# Shaping an antibody against the toxin HicA

The target, the bacterial toxin HicA: MTEKQKRLKADEIIKILSANGFEKAGQKGSHQKWKNNTTGKQVIVPYHKGKQLPIGTLKSIIEGSGIPGKQWK

The starting antibody Fv: VH: DVQLQESGPGLVKPSQSLSLTCSVTGYSITRGLGWNWIRQFPGNKLEWMGYIQGAGNTNYNPSLKNRVSITRDTSKNQFFLKLNSVTAEDTARYYCTRFENFKMYWGQGTLVTVSA VL: DIVMTQSQKFMSTSVGDRVSITCKASQNIRSDVAWYQQKPGQSPKLLIYSASNRHTGVPDRFTGSGSGTDFTLTINNMKSEDLADYFCQQHWDWHVTFGAGTKLELK

The predicted pose of the binder on its target:
């Protein structure tokens, strides 16, 4: 049995991004832009309080962030 | 476009320090998540030695017991490896690498032999 | 440390064969494995990252599969230029670790 990526809520994602040097850089509607100014990475987090993100969107955020998977478990 | 090139002495005597330079072109070392040193021993075993990140923070393989330090000169876009108190067991090909989006990009590697 | 085990040090194969190289992680790392090809005198070359994502320019005869602890690199229609050492590497943690490698040889 393989361990799947746990779905996360936007606030949980933002906490991990913040711990890894990302800062909120803008917002358009529910979409928040988070940017790490040291690395130049940016990701878009769809923010809907209390709602888990679709797994595909979460995986795109993880890959775009460059943060190792251990921190997203 | 991003290239990494290792340089430094190919022969080091036991108990001395090994010092290597990685020269980076096409990308600033003040950016990015991982500027690494990795070595490959005779027999092909690969060992991660440590990194310096774009922000300047470092992380080292604890198996090297604080013999390793990684520093940089941002004005020359270079980062450096220093390995103290070497023995013959430190004979290896040393690579500098860029780790980006879970992909590792390797320099050519430079052979360092530790021998009396 | 996360130990990456490639139980096959050598594999004998022929041109045109389908070859599968395995790698086992000492803990669940989801899909956080990369595969590298290394030819004599050359640095490692990235083939696959995140278990199954082919790096740009890598022929589609190279495929990666697996999740959790068990991972496989498969070469379909083996070519003579594919004779090399192959290494798995976990990128689950900042402290990356590598398998010991699998050398493909001609029968």
């Amino acid at each position: 049995m393989t361990e799947k990526q746990k779905r996360l809520k936007a606030d949980e994602i933002i906490k991990i991004l913040s711990a890894n040097g990302f800062e909120k850089a803008g917002q358009k509607g529910s979409h928040q832009k988070w940017k790490n100014n040291t690395t130049g990475k940016q990701v878009i987090v769809p923010y809907h309080k209390g709602k888990q993100l679709p797994i595909g969107t979460l995986k795109s955020i993880i890959e775009g962030s460059g943060i190792p998977g251990k921190q997203w478990k | 476009d991003v290239q990494l090139q290792e340089s430094g002495p190919g022969l080091v005597k036991p108990s001395q320090s090994l010092s290597l330079t990685c020269s980076v072109t096409g990308y600033s070392i003040t950016r990015g998540l991982g500027w690494n040193w990795i070595r490959q021993f005779p027999g092909n075993k690969l060992e991660w030695m440590g990194y310096i990140q774009g922000a300047g923070n470092t992380n080292y393989n604890p198996s090297l017991k604080n013999r390793v330090s990684i520093t940089r000169d941002t004005s020359k876009n270079q980062f450096f490896l220093k390995l103290n108190s070497v023995t013959a067991e430190d004979t290896a090909r040393y690579y500098c690498t860029r780790f980006e989006n879970f992909k590792m990009y390797w320099g050519q590697g430079t052979l360092v032999t530790v021998s009396a | 440390d996360i130990v990456m085990t490639q139980s096959q040090k050598f594999m004998s194969t022929s041109v045109g064969d389908r070859v599968s190289i395995t790698c086992k992680a000492s803990q669940n790392i989801r899909s956080d494995v990369a595969w590298y090809q290394q030819k004599p005198g050359q640095s490692p070359k990235l083939l696959i990252y995140s278990a199954s994502n082919r790096h740009t320019g890598v022929p589609d005869r190279f495929t990666g599969s697996g999740s959790g602890t068990d991972f496989t690199l498969t070469i379909n229609n083996m070519k003579s230029e594919d004779l090399a050492d192959y290494f798995c590497q976990q990128h689950w943690d900042w402290h990356v670790t590598f398998g010991a490698g699998t050398k493909l040889e001609l029968k």

Numbering is sequential along each chain. The site includes HicA's N-terminal loop, Thr39 and Lys41, and the stretch from Ile62 to Lys73. The light chain meets the N-terminal loop and the region around Lys70, while the heavy chain meets Lys41 and Ile62 to Ile67.

All structures and binding effects here are computed predictions, not measurements. Each candidate is compared with the working design, the best so far.

## Heavy-chain F99R and E100N

Q: In CDR-H3, Phe99 makes no steady contact and Glu100 forms a salt bridge with HicA Lys41. What do these replacements do?

A: Computed binding goes up sharply, and this becomes the working design. Asn100 hydrogen-bonds to Lys41, and Arg99 grazes HicA Gly66 and Pro68. Heavy-chain Gly32 gains a backbone hydrogen bond with HicA Thr38, and heavy-chain Asn101 now packs against Lys41 and Gly66. The loops may sit better, though neither replacement can be credited alone.

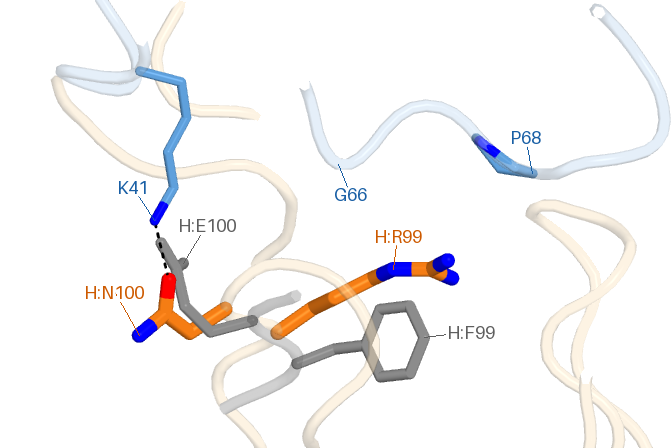
Heavy-chain F99R and E100N near HicA Lys41, Gly66 and Pro68, with old side chains gray, new ones orange and target residues blue. Dashes in these pictures mark polar contacts in a single prediction; the text follows the consensus of the predictions, so the two can differ.

## Heavy-chain T30K and light-chain W94Q

Q: Thr30 brushes HicA Thr38, and Trp94 rests against HicA Pro68. How does this candidate fare?

A: It underperforms badly in silico, with no reliable binding pose. Aromatic rings pack well on proline, so losing tryptophan is a plausible cause.

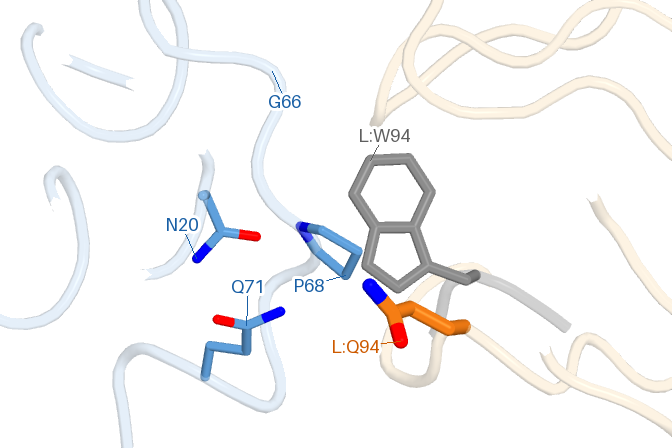
Light-chain W94Q near HicA Gly66, Pro68 and Gln71.

## Heavy-chain Y27D and light-chain D93Y

Q: Tyr27 lightly touches HicA Thr39, while Asp93 forms a salt bridge with HicA Lys70. What follows?

A: Computed binding goes down steeply, and the pose becomes uncertain. Tyrosine cannot balance the lysine's charge, though Y27D may also contribute.

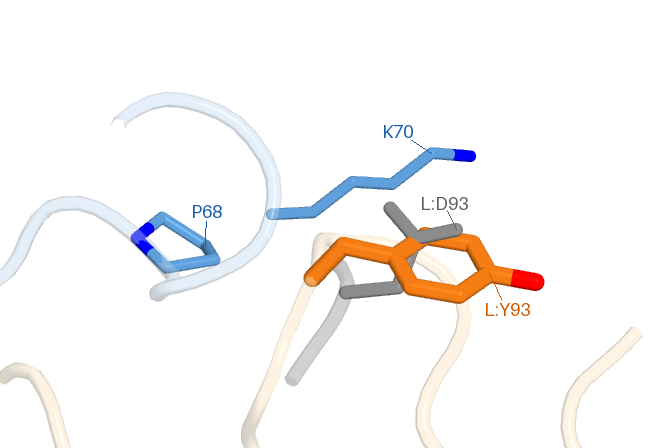
Light-chain D93Y, overlaid on the earlier pose, near HicA Pro68 and Lys70.

## Heavy-chain T30I and light-chain N53G

Q: Thr30 and Asn53 only graze HicA Thr38 and Glu63, respectively. Do such contacts matter?

A: The pair is computed to be very unfavorable. Ile30 still grazes Thr38, Gly53 makes no steady contact, and heavy-chain Gly32 loses its backbone bond to Thr38. These small changes hardly explain so large a drop.

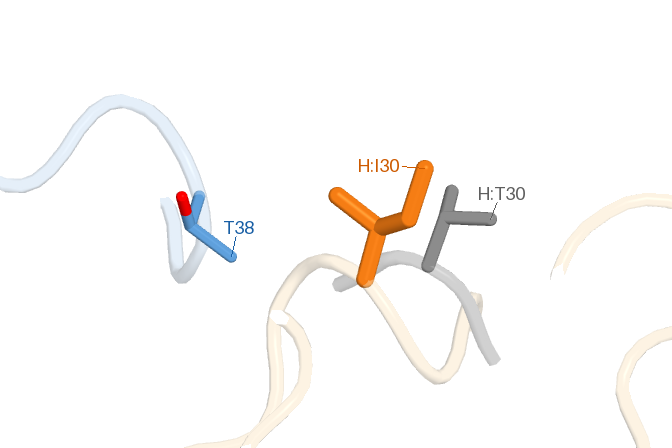
Heavy-chain T30I beside HicA Thr38.

## Heavy-chain F102L and light-chain D93W

Q: Phe102 lies against HicA Glu63, Gly66 and Ile67, and Asp93 pairs with HicA Lys70. What is the effect?

A: The candidate underperforms heavily in silico and cannot be placed confidently. Leucine may cover the patch less fully than a flat ring, and tryptophan cannot form the salt bridge.

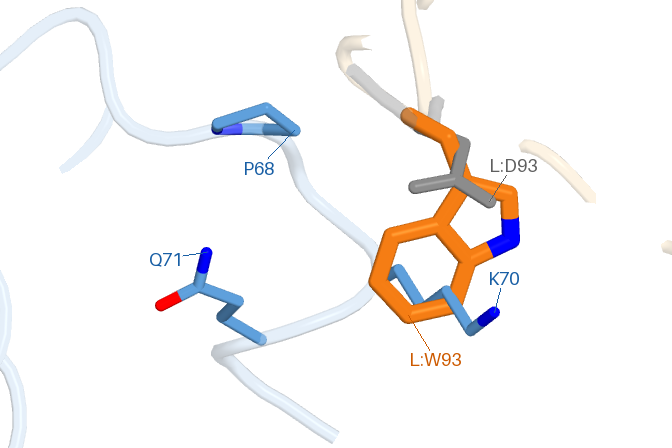
Light-chain D93W, overlaid on the earlier pose, near HicA Pro68, Lys70 and Gln71.

## Heavy-chain G32T

Q: Gly32 bonds backbone to backbone with HicA Thr38. What does adding a side chain do?

A: Computed binding stays about level, and the working design keeps glycine. Thr32 only brushes HicA Thr38 and Thr39. The backbone bond disappears, as does heavy-chain Asn101's hydrogen bond to HicA Lys41, so neither seems essential.

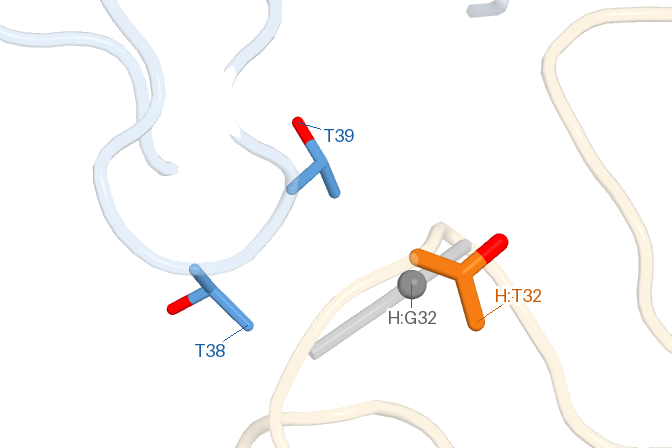
Heavy-chain G32T beside HicA Thr38 and Thr39.

## Heavy-chain R31N and light-chain W92L

Q: Arg31 packs against HicA Thr38. Trp92 covers HicA Gly69, Lys70 and Lys73, with backbone hydrogen bonds to the first two. How do smaller residues compare?

A: Computed binding goes down a long way, leaving no dependable pose. The broad indole may hold those backbones in register, but the loss of Arg31 could matter too.

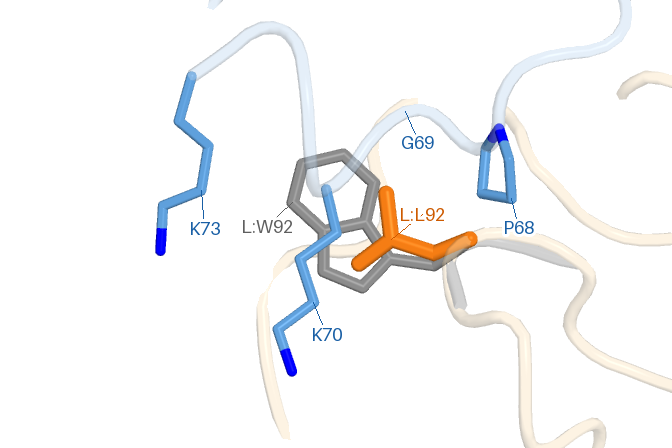
Light-chain W92L, overlaid on the earlier pose, near HicA Gly69, Lys70 and Lys73.

## Light-chain N28T and H91K

Q: Asn28 sits against HicA Thr2 and Glu3, and His91 skims HicA Pro68 and Gly69. What happens?

A: The combination is computed to be strongly unfavorable, and its pose is unresolved. An added positive charge may suit this lysine-rich surface poorly, although the replacements are not tested separately.

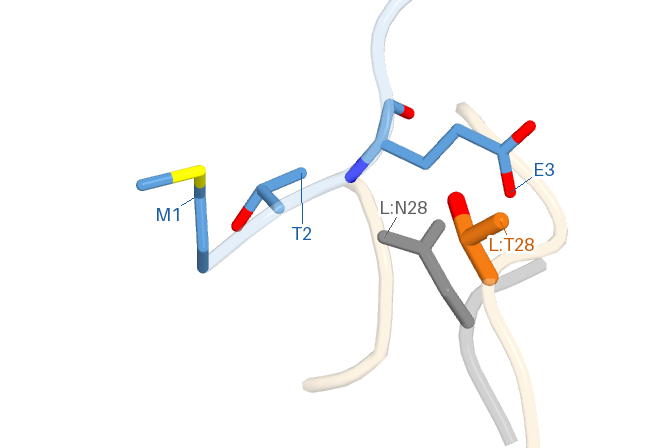
Light-chain N28T, overlaid on the earlier pose, near HicA Met1, Thr2 and Glu3.

## Heavy-chain L33Q and M104L

Q: Leu33 packs against HicA Thr39 and Gly66, while Met104 has no steady contact. Which way does the prediction move?

A: The candidate outperforms in silico and becomes the working design. Gln33 lies against HicA Thr39 and Lys41 and hydrogen-bonds to the backbone of HicA Ser65, while heavy-chain Asn101 loses its hydrogen bond to Lys41. Glutamine's polar tip may suit the exposed backbone. Leu104 makes no steady contact but could help indirectly.

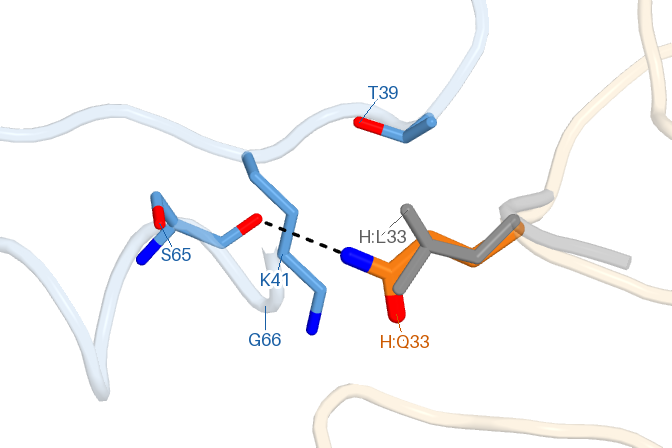
Heavy-chain L33Q near HicA Thr39, Lys41, Ser65 and Gly66.

## Light-chain N28I

Q: Asn28 now packs against HicA Glu3. What does a hydrophobic replacement do?

A: Computed binding goes up, and Ile28 joins the working design. It packs against HicA Met1 as well as Glu3. Light-chain Trp92 also reaches Met1, and light-chain Arg30 gains packing against Glu3 and a hydrogen bond to HicA Thr2's backbone. A small hydrophobic cluster probably steadies the target's N-terminus.

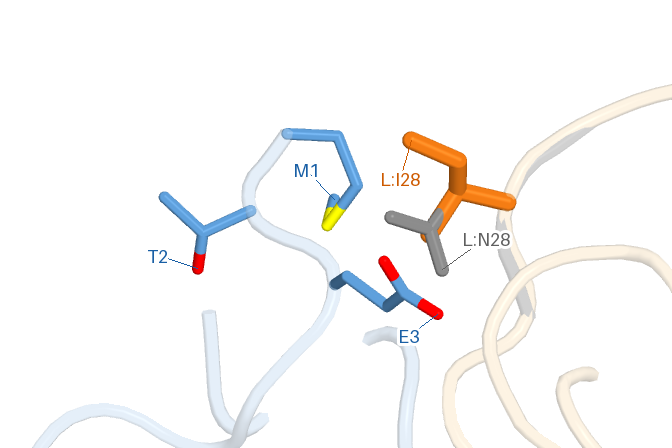
Light-chain N28I near HicA Met1, Thr2 and Glu3.

## Light-chain I28L and R30T

Q: Ile28 contacts HicA Met1 and Glu3. Arg30 hydrogen-bonds to HicA Thr2 and Gln5 and lies along Glu3 to Gln5. How does this pair compare?

A: It underperforms by a wide margin in silico. Leu28 and Thr30 merely brush the N-terminal loop. Light-chain Trp92 loses HicA Met1, and heavy-chain Gln33 loses HicA Lys41. Threonine is probably too short to replace arginine, and leucine's shape may also fit less well.

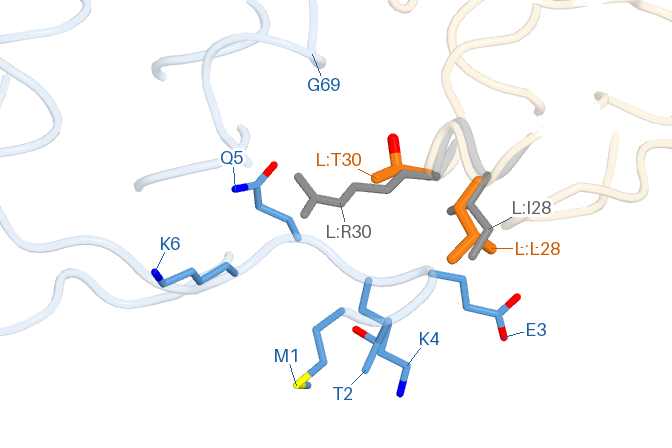
Light-chain I28L and R30T beside HicA Met1 to Lys6.

## Heavy-chain Q33P and N101Q

Q: Gln33 and Asn101 both pack against HicA Lys41, and they bond to the backbones of HicA Ser65 and Glu63, respectively. What results?

A: Computed binding goes down markedly. Gln101 keeps asparagine's contacts, but Pro33 retains only HicA Thr39. That points toward proline, which cannot donate a hydrogen bond and may distort CDR-H1.

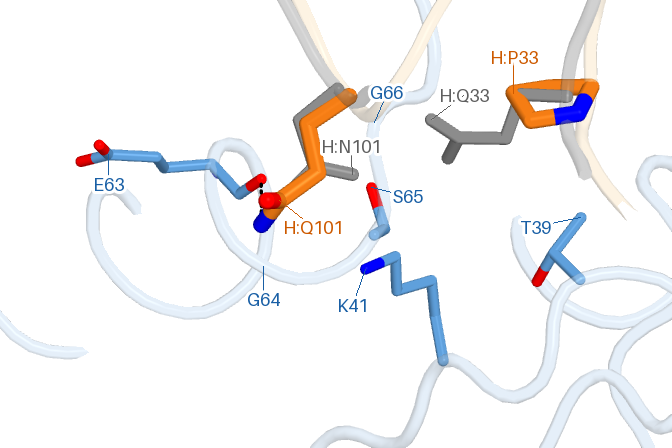
Heavy-chain Q33P and N101Q near HicA Thr39, Lys41, Glu63 and Ser65.

## Heavy-chain A55I and light-chain W92Q

Q: Ala55 grazes HicA Thr38, while Trp92 spans HicA Met1, Gly69 and Lys70. What is predicted?

A: The replacements are computed to be highly unfavorable, with no trustworthy pose. Glutamine, like leucine earlier, lacks the wide ring this surface seems to prefer, though Ile55 might also crowd the interface.

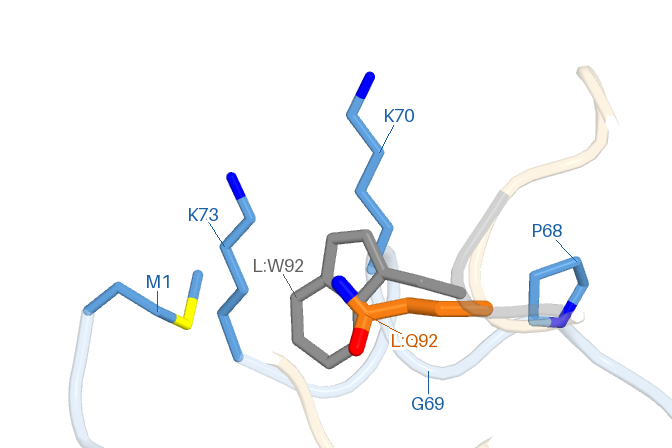
Light-chain W92Q, overlaid on the earlier pose, near HicA Met1, Gly69 and Lys70.

## Heavy-chain R99L and light-chain R30K

Q: Arg99 skims HicA Gly66 and Pro68, and Arg30 bonds to HicA Thr2 and Gln5. What comes of replacing both arginines?

A: Computed binding goes down sharply, and the pose is in doubt. Lys30 keeps the charge but lacks arginine's fan of hydrogen-bond donors, which may matter here. Leu99 could share the responsibility.

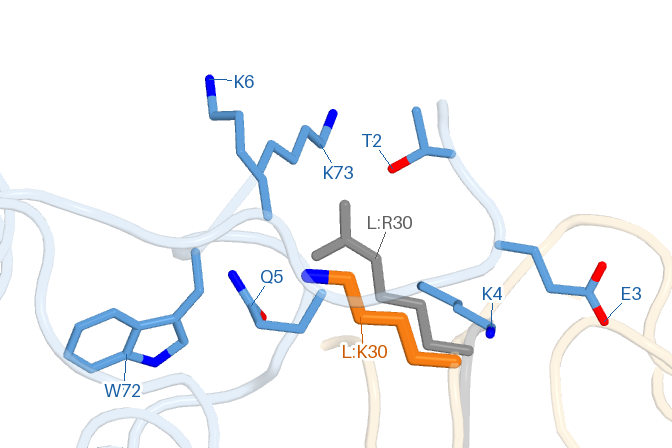
Light-chain R30K, overlaid on the earlier pose, near HicA Thr2 to Lys6.

## Heavy-chain F102D and light-chain R30L

Q: Phe102 covers HicA Ile62, Glu63, Gly66 and Ile67, and Arg30 holds the target's N-terminal loop. How does the candidate do?

A: It underperforms severely in silico, without a settled pose. Aspartate would put a negative charge beside the isoleucines and Glu63, and leucine's side chain cannot hydrogen-bond. Either could explain the drop.

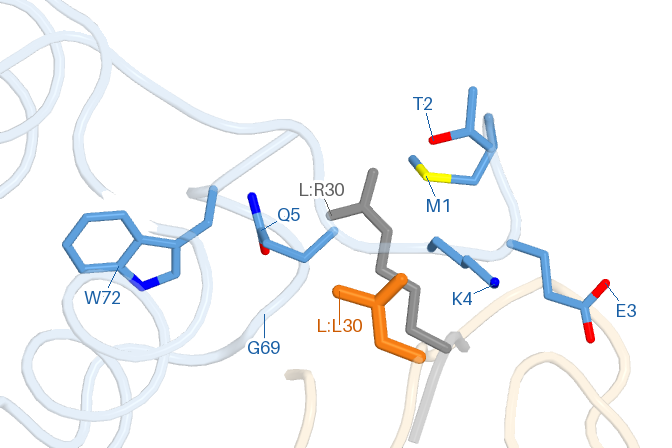
Light-chain R30L, overlaid on the earlier pose, near HicA Met1 to Gln5.

## Heavy-chain R99K and light-chain N53D

Q: Arg99 lightly touches HicA Gly66 and Pro68, and Asn53 brushes HicA Glu63. What do these replacements bring?

A: They are computed to be very unfavorable. Lys99 has no steady contact, and Asp53 sits near the like-charged Glu63. Repulsion is a likely contributor.

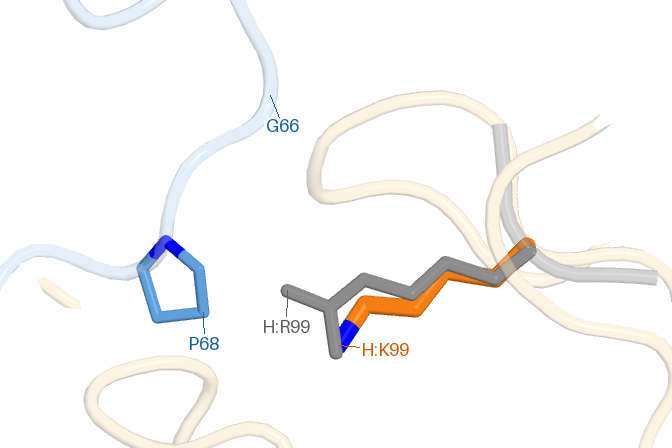
Heavy-chain R99K near HicA Gly66 and Pro68.

## What HicA wants from a binder

The best design carries heavy-chain L33Q, F99R, E100N and M104L with light-chain N28I. It has a confident modelled pose and far better predicted binding than the start.

Its sequence: VH: DVQLQESGPGLVKPSQSLSLTCSVTGYSITRGQGWNWIRQFPGNKLEWMGYIQGAGNTNYNPSLKNRVSITRDTSKNQFFLKLNSVTAEDTARYYCTRRNNFKLYWGQGTLVTVSA VL: DIVMTQSQKFMSTSVGDRVSITCKASQIIRSDVAWYQQKPGQSPKLLIYSASNRHTGVPDRFTGSGSGTDFTLTINNMKSEDLADYFCQQHWDWHVTFGAGTKLELK

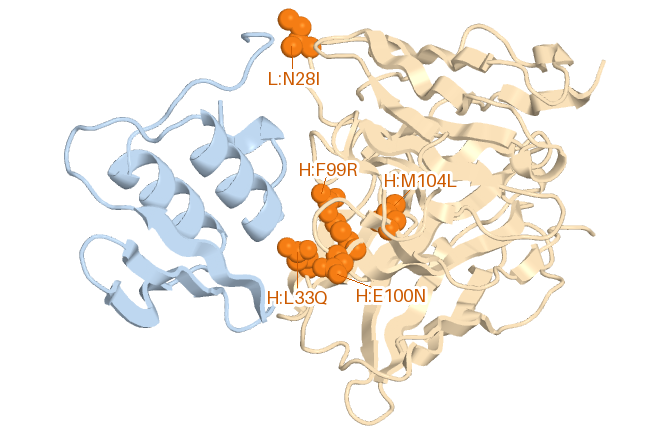
The final complex, with HicA pale blue, the antibody pale orange and side chains that differ from the start as orange spheres.

On the light chain, the predictions favor hydrophobic Ile28 beside HicA Met1, the only gain traced to a single replacement. They also favor keeping Arg30 to hydrogen-bond with the N-terminal loop, aromatic Trp92 and Trp94 over HicA Pro68 to Lys70, and acidic Asp93 opposite Lys70. Framework Tyr49 and Ser67 add hydrogen bonds to HicA Glu63 and Glu3, respectively.

On the heavy chain, they favor aromatic Phe102 against HicA Ile62 and Ile67, with neutral amides at 33, 100 and 101 to meet Lys41 and the nearby exposed backbone. Arg99 is worth retaining despite its light contacts.

The predictions argue against acids near HicA Glu63, proline at heavy-chain 33, and giving up the interface aromatics, light-chain Arg30 or light-chain Asp93. These cautions come from paired replacements, so each is an inference.